# Nanobody edits at the interface with an S4 domain protein

The target is an RNA-binding S4 domain-containing protein from a candidate division Zixibacteria bacterium. Its sequence, which may cover a single domain, is: MRLDDFLSTVGLIKRRTVAKEMALGGLIKINNNRAKPAHDVKVGDIISISGSHPVTVEITAVPTGNVSKEARSSYFKIV

The binder is a nanobody (VHH) with this starting sequence: QLQLVESGGGLVQPGGSLRLSCEASGSISSIDDMAWYRQAPGKQRELVAWILNNGRTGYADSVKGRFTISRDNAKNTVYLQMNSLRPEDTAIYYCAAAEYIRAEWDFHWGKGTPVTVSS

A model of the two together, with the target as the first chain:
């Protein structure tokens, strides 16, 4: 699953196009490196989102389809 | 709801300068970071410059040293000073505002202001 898809699917960023633009702008890192929007994510990847409300998460599962709002936090943990 | 209105675009000669302004209004209580994007004909929209609510800034490599982003939080306004303009800076320039609500990021773009750099 692409990084931009993951971020929107699990509700860290509202829309995939927004996640793409944030990654291209250098606001997102994966495993301490600047993230590409098309990067395929895996369990154990560490994603950090910069800005005035920074957040760092570890991927605990990768979605295979749509995710309900109630299930979103089951795919990552705040680290 | 949230409205972003850009101004200051126009026609300018290579090597010239323009100053863009963007005022945010409406549902502004959740506005966080602000930025400028641009889109040239036939190209994807690209991030040009951004500014955090604490005043920290960043720039695309193509504009570093030529463009300066600044912000007046009291007026909910962001500015882009564009110096040493080149023909490749020709684009529609969009103001962008980030929202952070319930641990979820979103961005909004204005209608854009056209900038043309040509002899």
């Amino acid at each position: 699953m692409r990084l931009d898809d993951f971020l929107s699917t699990v509700g860290l960023i509202k829309r995939r196009t927004v996640a793409k633009e944030m990654a291209l702008g250098g606001l997102i890192k994966i495993n301490n490196n600047r993230a590409k929007p098309a990067h395929d994510v895996k369990v154990g990847d560490i994603i950090s989102i910069s800005g005035s409300h920074p957040v760092t998460v570890e991927i605990t599962a990768v979605p295979t389809g749509n995710v309900s709002k109630e299930a979103r936090s089951s795919y990552f943990k705040i680290v | 709801q949230l409205q972003l209105v850009e101004s200051g675009g126009g026609l300018v000669q290579p090597g010239g300068s323009l100053r863009l302004s963007c005022e945010a209004s409406g549902s502004i209580s959740s506005i966080d970071d602000m930025a400028w994007y641009r889109q040239a004909p036939g190209k994807q929209r690209e991030l040009v410059a951004w500014i955090l609510n604490n005043g920290r800034t960043g720039y695309a490599d193509s504009v570093k040293g030529r463009f300066t982003i600044s912000r007046d939080n009291a007026k909910n306004t962001v500015y882009l000073q564009m110096n040493s303009l080149r023909p490749e800076d020709t684009a529609i320039y969009y103001c962008a505002a980030a929202e952070y609500i319930r641990a979820e990021w979103d961005f909004h773009w204005g209608k854009g202001t056209p900038v043309t750099v040509s002899s």

Residues are numbered sequentially along each chain, without an antibody scheme. The site on the target comprises a loop spanning G11 to R15, a helix bearing V18, E21 and M22, the nearby L27, and a second loop, S50 to H53, that follows strand residue I49. The nanobody meets it with all three binding loops (CDR1 to CDR3) and part of its framework. Below, residues belong to the binder unless marked as the target's.

All structures and binding effects here are computed, and none is measured. Each candidate is built on and compared with the baseline, the best design so far.

## Aromatic and acidic contacts in CDR3 and CDR1

W105L, in CDR3, is predicted to be damaging. W105 forms backbone hydrogen bonds with target L12 and K14 and rests against target I13, M22, I49 and H53. The candidate cannot be placed reliably, but leucine is probably too small to span the surface that tryptophan covers.

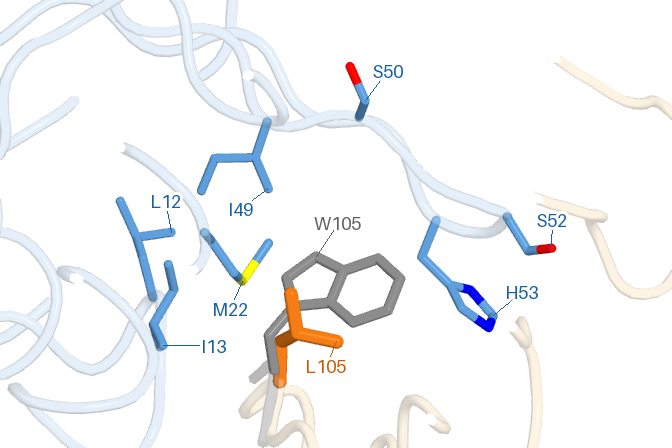
W105L is shown near target I13, M22, I49 and H53, with the old side chain gray, the new one orange and target residues blue. In every panel, a dashed line is a polar contact in that particular model; the text counts only contacts that most of the models share.

D33T, in CDR1, is predicted to be severely damaging. D33 hydrogen-bonds to both the backbone and the side chain of target S52. No dependable binding geometry emerges with threonine, whose single hydroxyl may be unable to replace the two carboxylate oxygens.

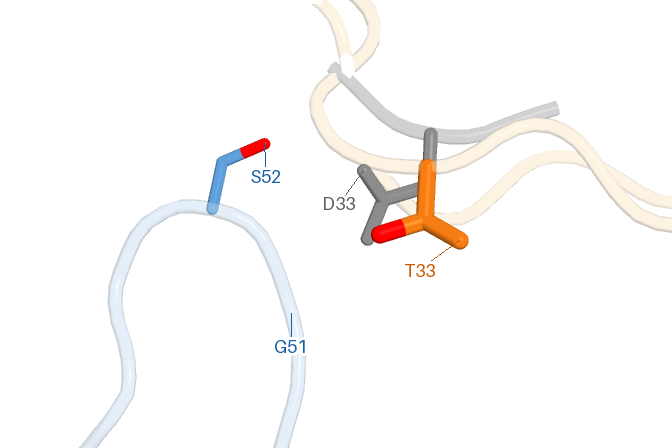
D33T is shown beside target G51 and S52.

The neighboring edit D32Y is predicted to be damaging. D32 hydrogen-bonds to target S52 and H53, and a bulky ring may fit poorly where a short polar group sits. Where the tyrosine would lie is uncertain.

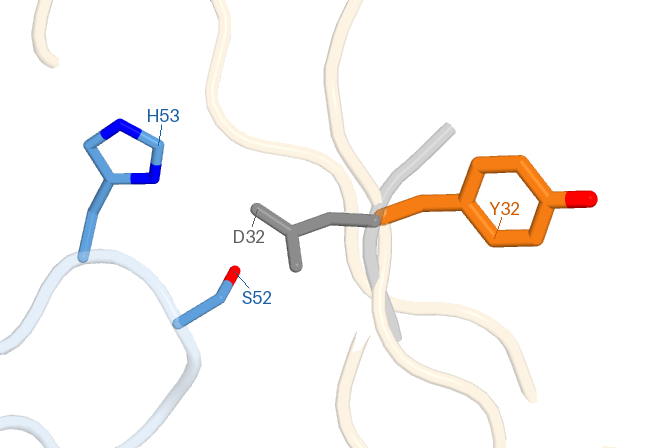
D32Y appears with target S52 and H53.

F107L, in CDR3, is predicted to be strongly advantageous, and this candidate becomes the baseline. Like phenylalanine, leucine makes a backbone hydrogen bond to target R15 and lies against target V18 and M22. The unchanged contacts do not explain the gain, though a smaller nonpolar group may settle more easily against the helix.

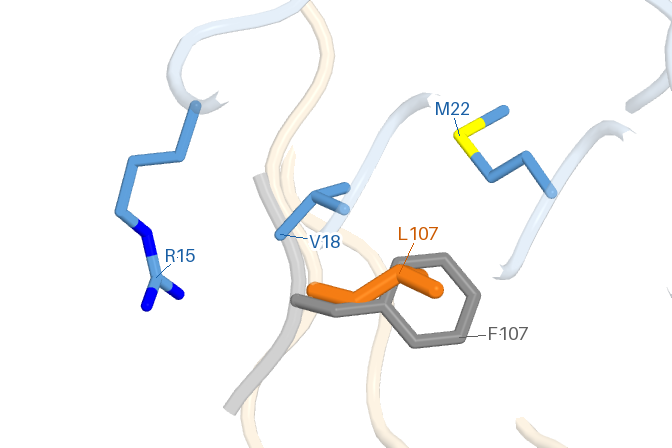
F107L is shown with target R15, V18 and M22.

## Around the target's S50 to H53 loop

L52K, in CDR2, is predicted to be highly damaging. L52 sits against target G51, which has no side chain and offers no countercharge for lysine. The candidate's placement is unresolved, but the cost of partly burying a charge is a plausible cause.

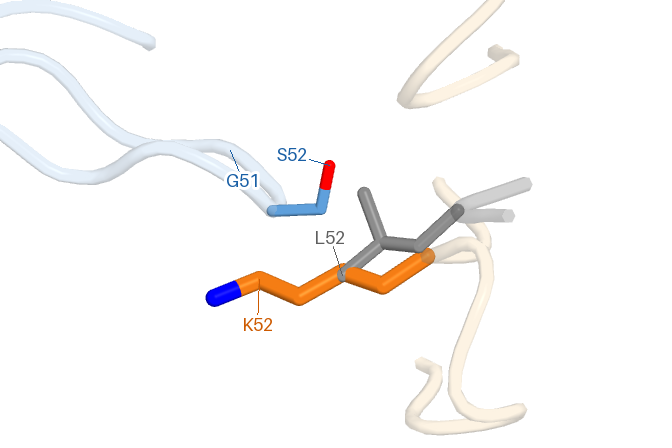
L52K appears beside target G51 and S52.

For Y100I, in CDR3, the predicted effect is severely damaging. Y100 leans on target H53, and branched isoleucine may match the histidine ring less well than a flat aromatic group does. There is no trustworthy model of the new contacts to confirm this.

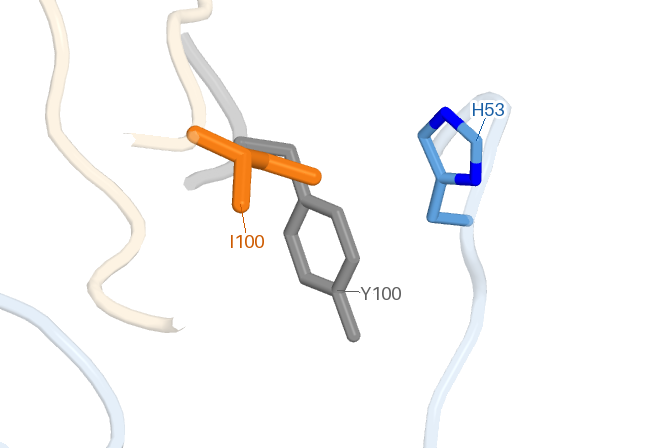
Y100I is shown with target H53.

D33N is predicted to be strongly damaging. Asparagine keeps the shape of aspartate but loses the charge and replaces one acceptor oxygen with a donor group. The complex is poorly defined, yet together with D33T the result suggests that the hydrogen bonds to target S52 depend on a carboxylate.

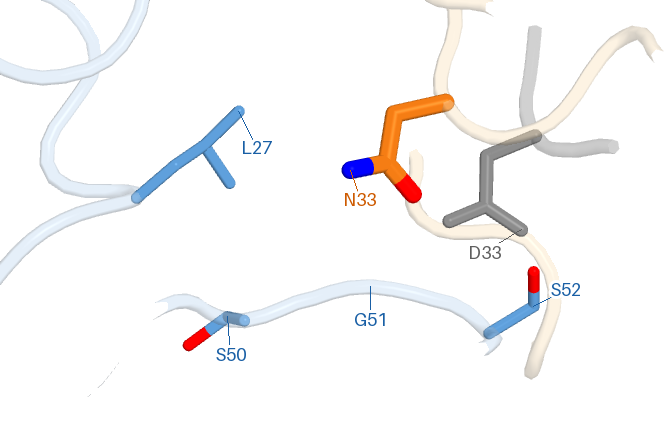
D33N appears among target L27, S50, G51 and S52.

W105D is predicted to be severely damaging. In the baseline, W105 bridges target M22, I49 and H53 while its backbone pairs with target L12 and K14. Aspartate yields no reliable arrangement, probably because it puts a small charged group in a largely nonpolar space.

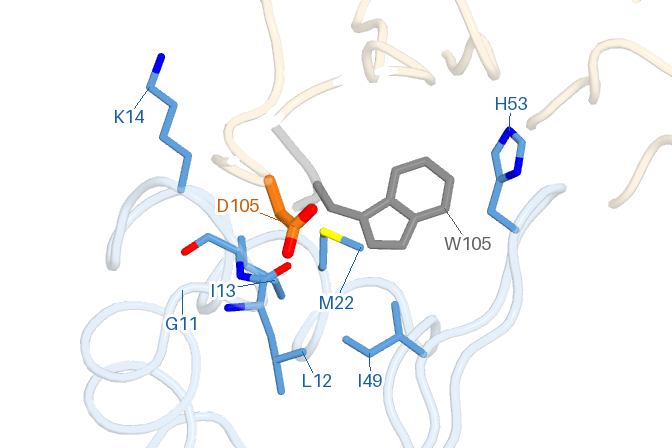
W105D is laid onto the baseline's pose near target L12, K14, M22, I49 and H53.

The prediction for D33L is highly damaging. Leucine's side chain cannot form the hydrogen bonds that D33 makes with target S52, and its own contacts remain undetermined. Neither the polar nor the nonpolar replacements appear to stand in for the carboxylate.

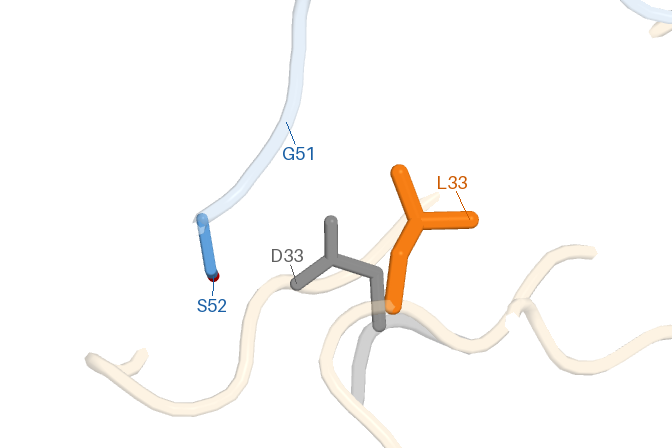
D33L is laid onto the baseline's pose beside target G51 and S52.

## CDR3 along the target's helix and G11 to R15 loop

L107Q is predicted to be strongly damaging. L107 covers target V18 and M22, whereas the glutamine candidate has no well-defined position. Both leucine and phenylalanine are nonpolar, so this patch seems poorly suited to a polar amide.

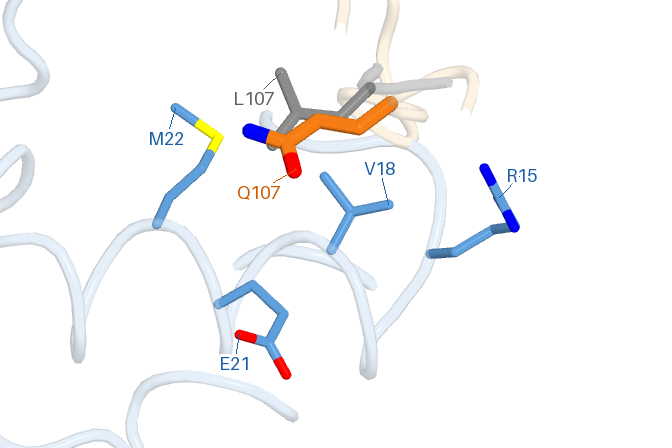
L107Q is overlaid on the baseline's pose with target R15, V18, E21 and M22.

W105E is predicted to be severely damaging. Glutamate reaches farther than aspartate but still offers target M22, I49 and H53 a charge in place of a broad ring. Its placement is uncertain, and lost packing is the likely common thread with leucine and aspartate.

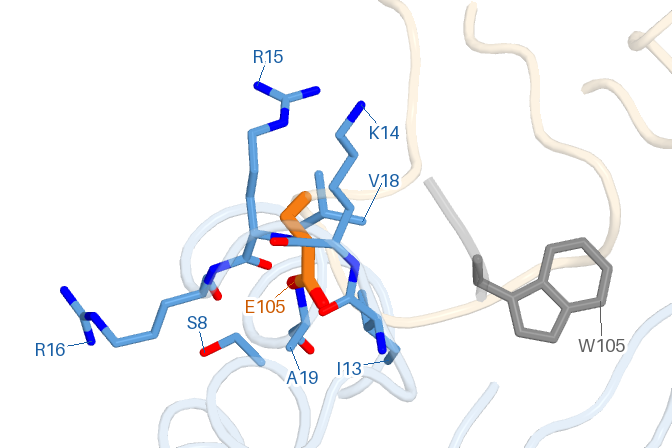
W105E is overlaid on the baseline's pose near target I13, K14, R15 and R16.

Together, W105S and D106T are predicted to be highly damaging. The pair removes both the tryptophan ring and the salt bridge from D106 to target R15, and no credible complex results. Either loss could matter, and this candidate cannot separate them.

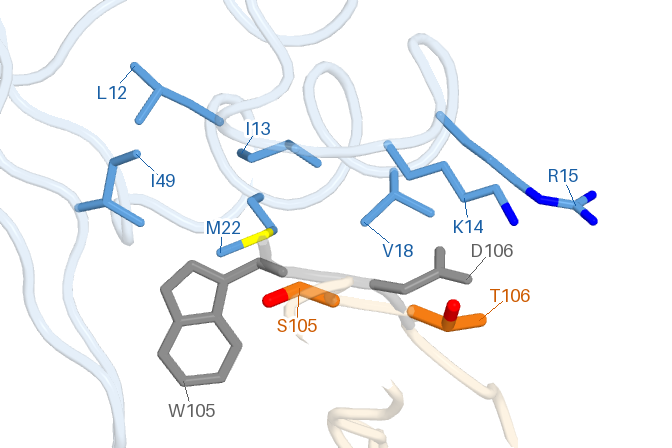
W105S and D106T appear with target K14, R15, M22 and I49.

On its own, D106K is predicted to be strongly damaging. D106 lies against target K14 and pairs with target R15, both positively charged. Lysine would presumably be repelled there, although its contacts cannot be assigned.

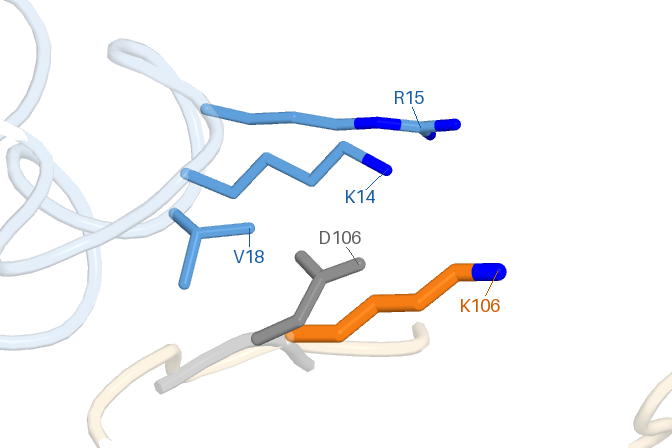
D106K is shown beside target K14, R15 and V18.

D106Y is predicted to be severely damaging. Tyrosine cannot keep the salt bridge to target R15, and the binding geometry is again unclear. Since a neutral replacement also fares badly, losing the negative charge may be enough to account for both results.

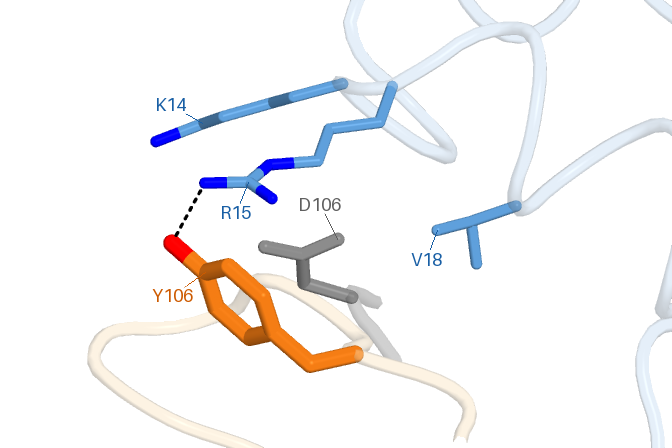
D106Y appears with target K14, R15 and V18.

E104M is predicted to be advantageous and joins the baseline. E104 touches target G11, I13 and K14 and forms a salt bridge with target R72. Methionine gives up that bridge but keeps the packing, which suggests that a flexible nonpolar chain suits this spot better than a charge does.

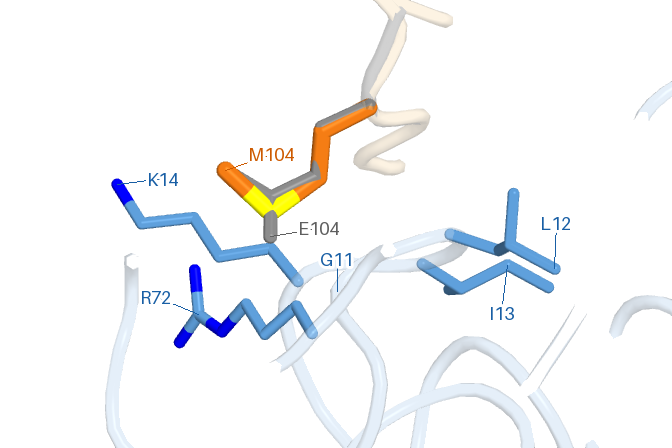
E104M is shown among target G11, I13, K14 and R72.

## CDR2 near target G51 and L27

The combination of L52Y and G58D is predicted to be advantageous, and both edits are kept. Y52 rests on target G51 as leucine does, while position 58 makes no lasting target contact before or after. Elsewhere, W50 gains contact with target L27 as L47 loses it, D32 loses its hydrogen bond to target S52, and W109 no longer touches target V18. The interface may shift a little, but these changes do not clearly explain the gain, and neither edit can be credited alone.

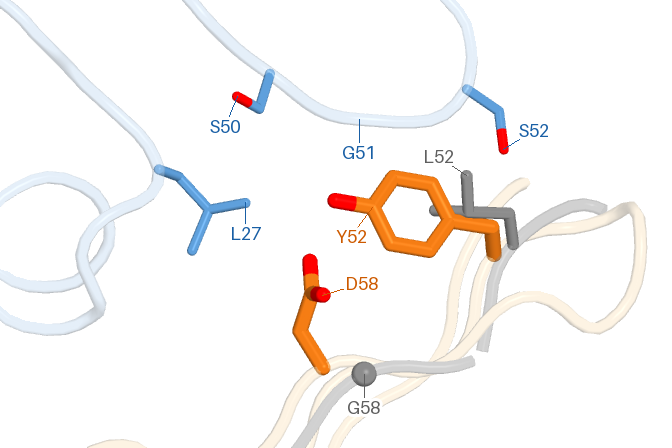
L52Y and G58D appear with target L27, S50, G51 and S52.

## The interface as a whole

The best design carries L52Y, G58D, E104M and F107L. Together these edits are predicted to be strongly advantageous over the start, and the interface is modelled with confidence. Its sequence is: QLQLVESGGGLVQPGGSLRLSCEASGSISSIDDMAWYRQAPGKQRELVAWIYNNGRTDYADSVKGRFTISRDNAKNTVYLQMNSLRPEDTAIYYCAAAEYIRAMWDLHWGKGTPVTVSS

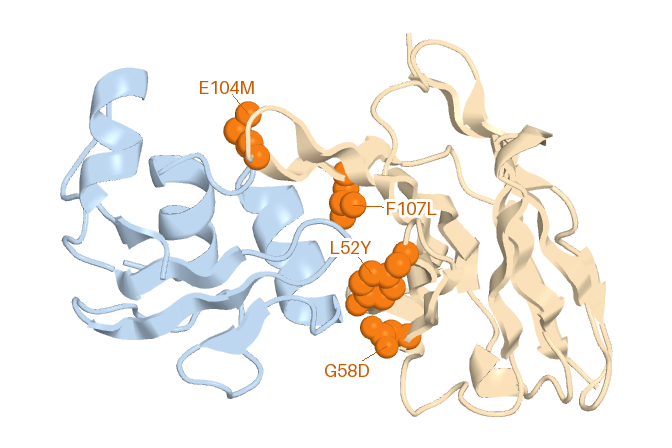
The whole complex shows the target in pale blue and the binder in pale orange, with side chains that differ from the start as orange spheres.

The predictions favor a binder with a large aromatic ring at 105, between the target's two loops and its helix, flanked by nonpolar side chains: methionine at 104, and leucine in preference to phenylalanine at 107. They also favor aspartate at 33 for target S52, at 106 for target R15, and at 32 for target H53. Tyrosine at 100 suits that same histidine, and an uncharged residue at 52 suits target G51, with tyrosine tested only alongside D58.

The changes to avoid, by these predictions, are shrinking or charging 105, replacing the aspartates at 32, 33 or 106, removing the ring at 100, and placing lysine at 52 or a polar amide at 107.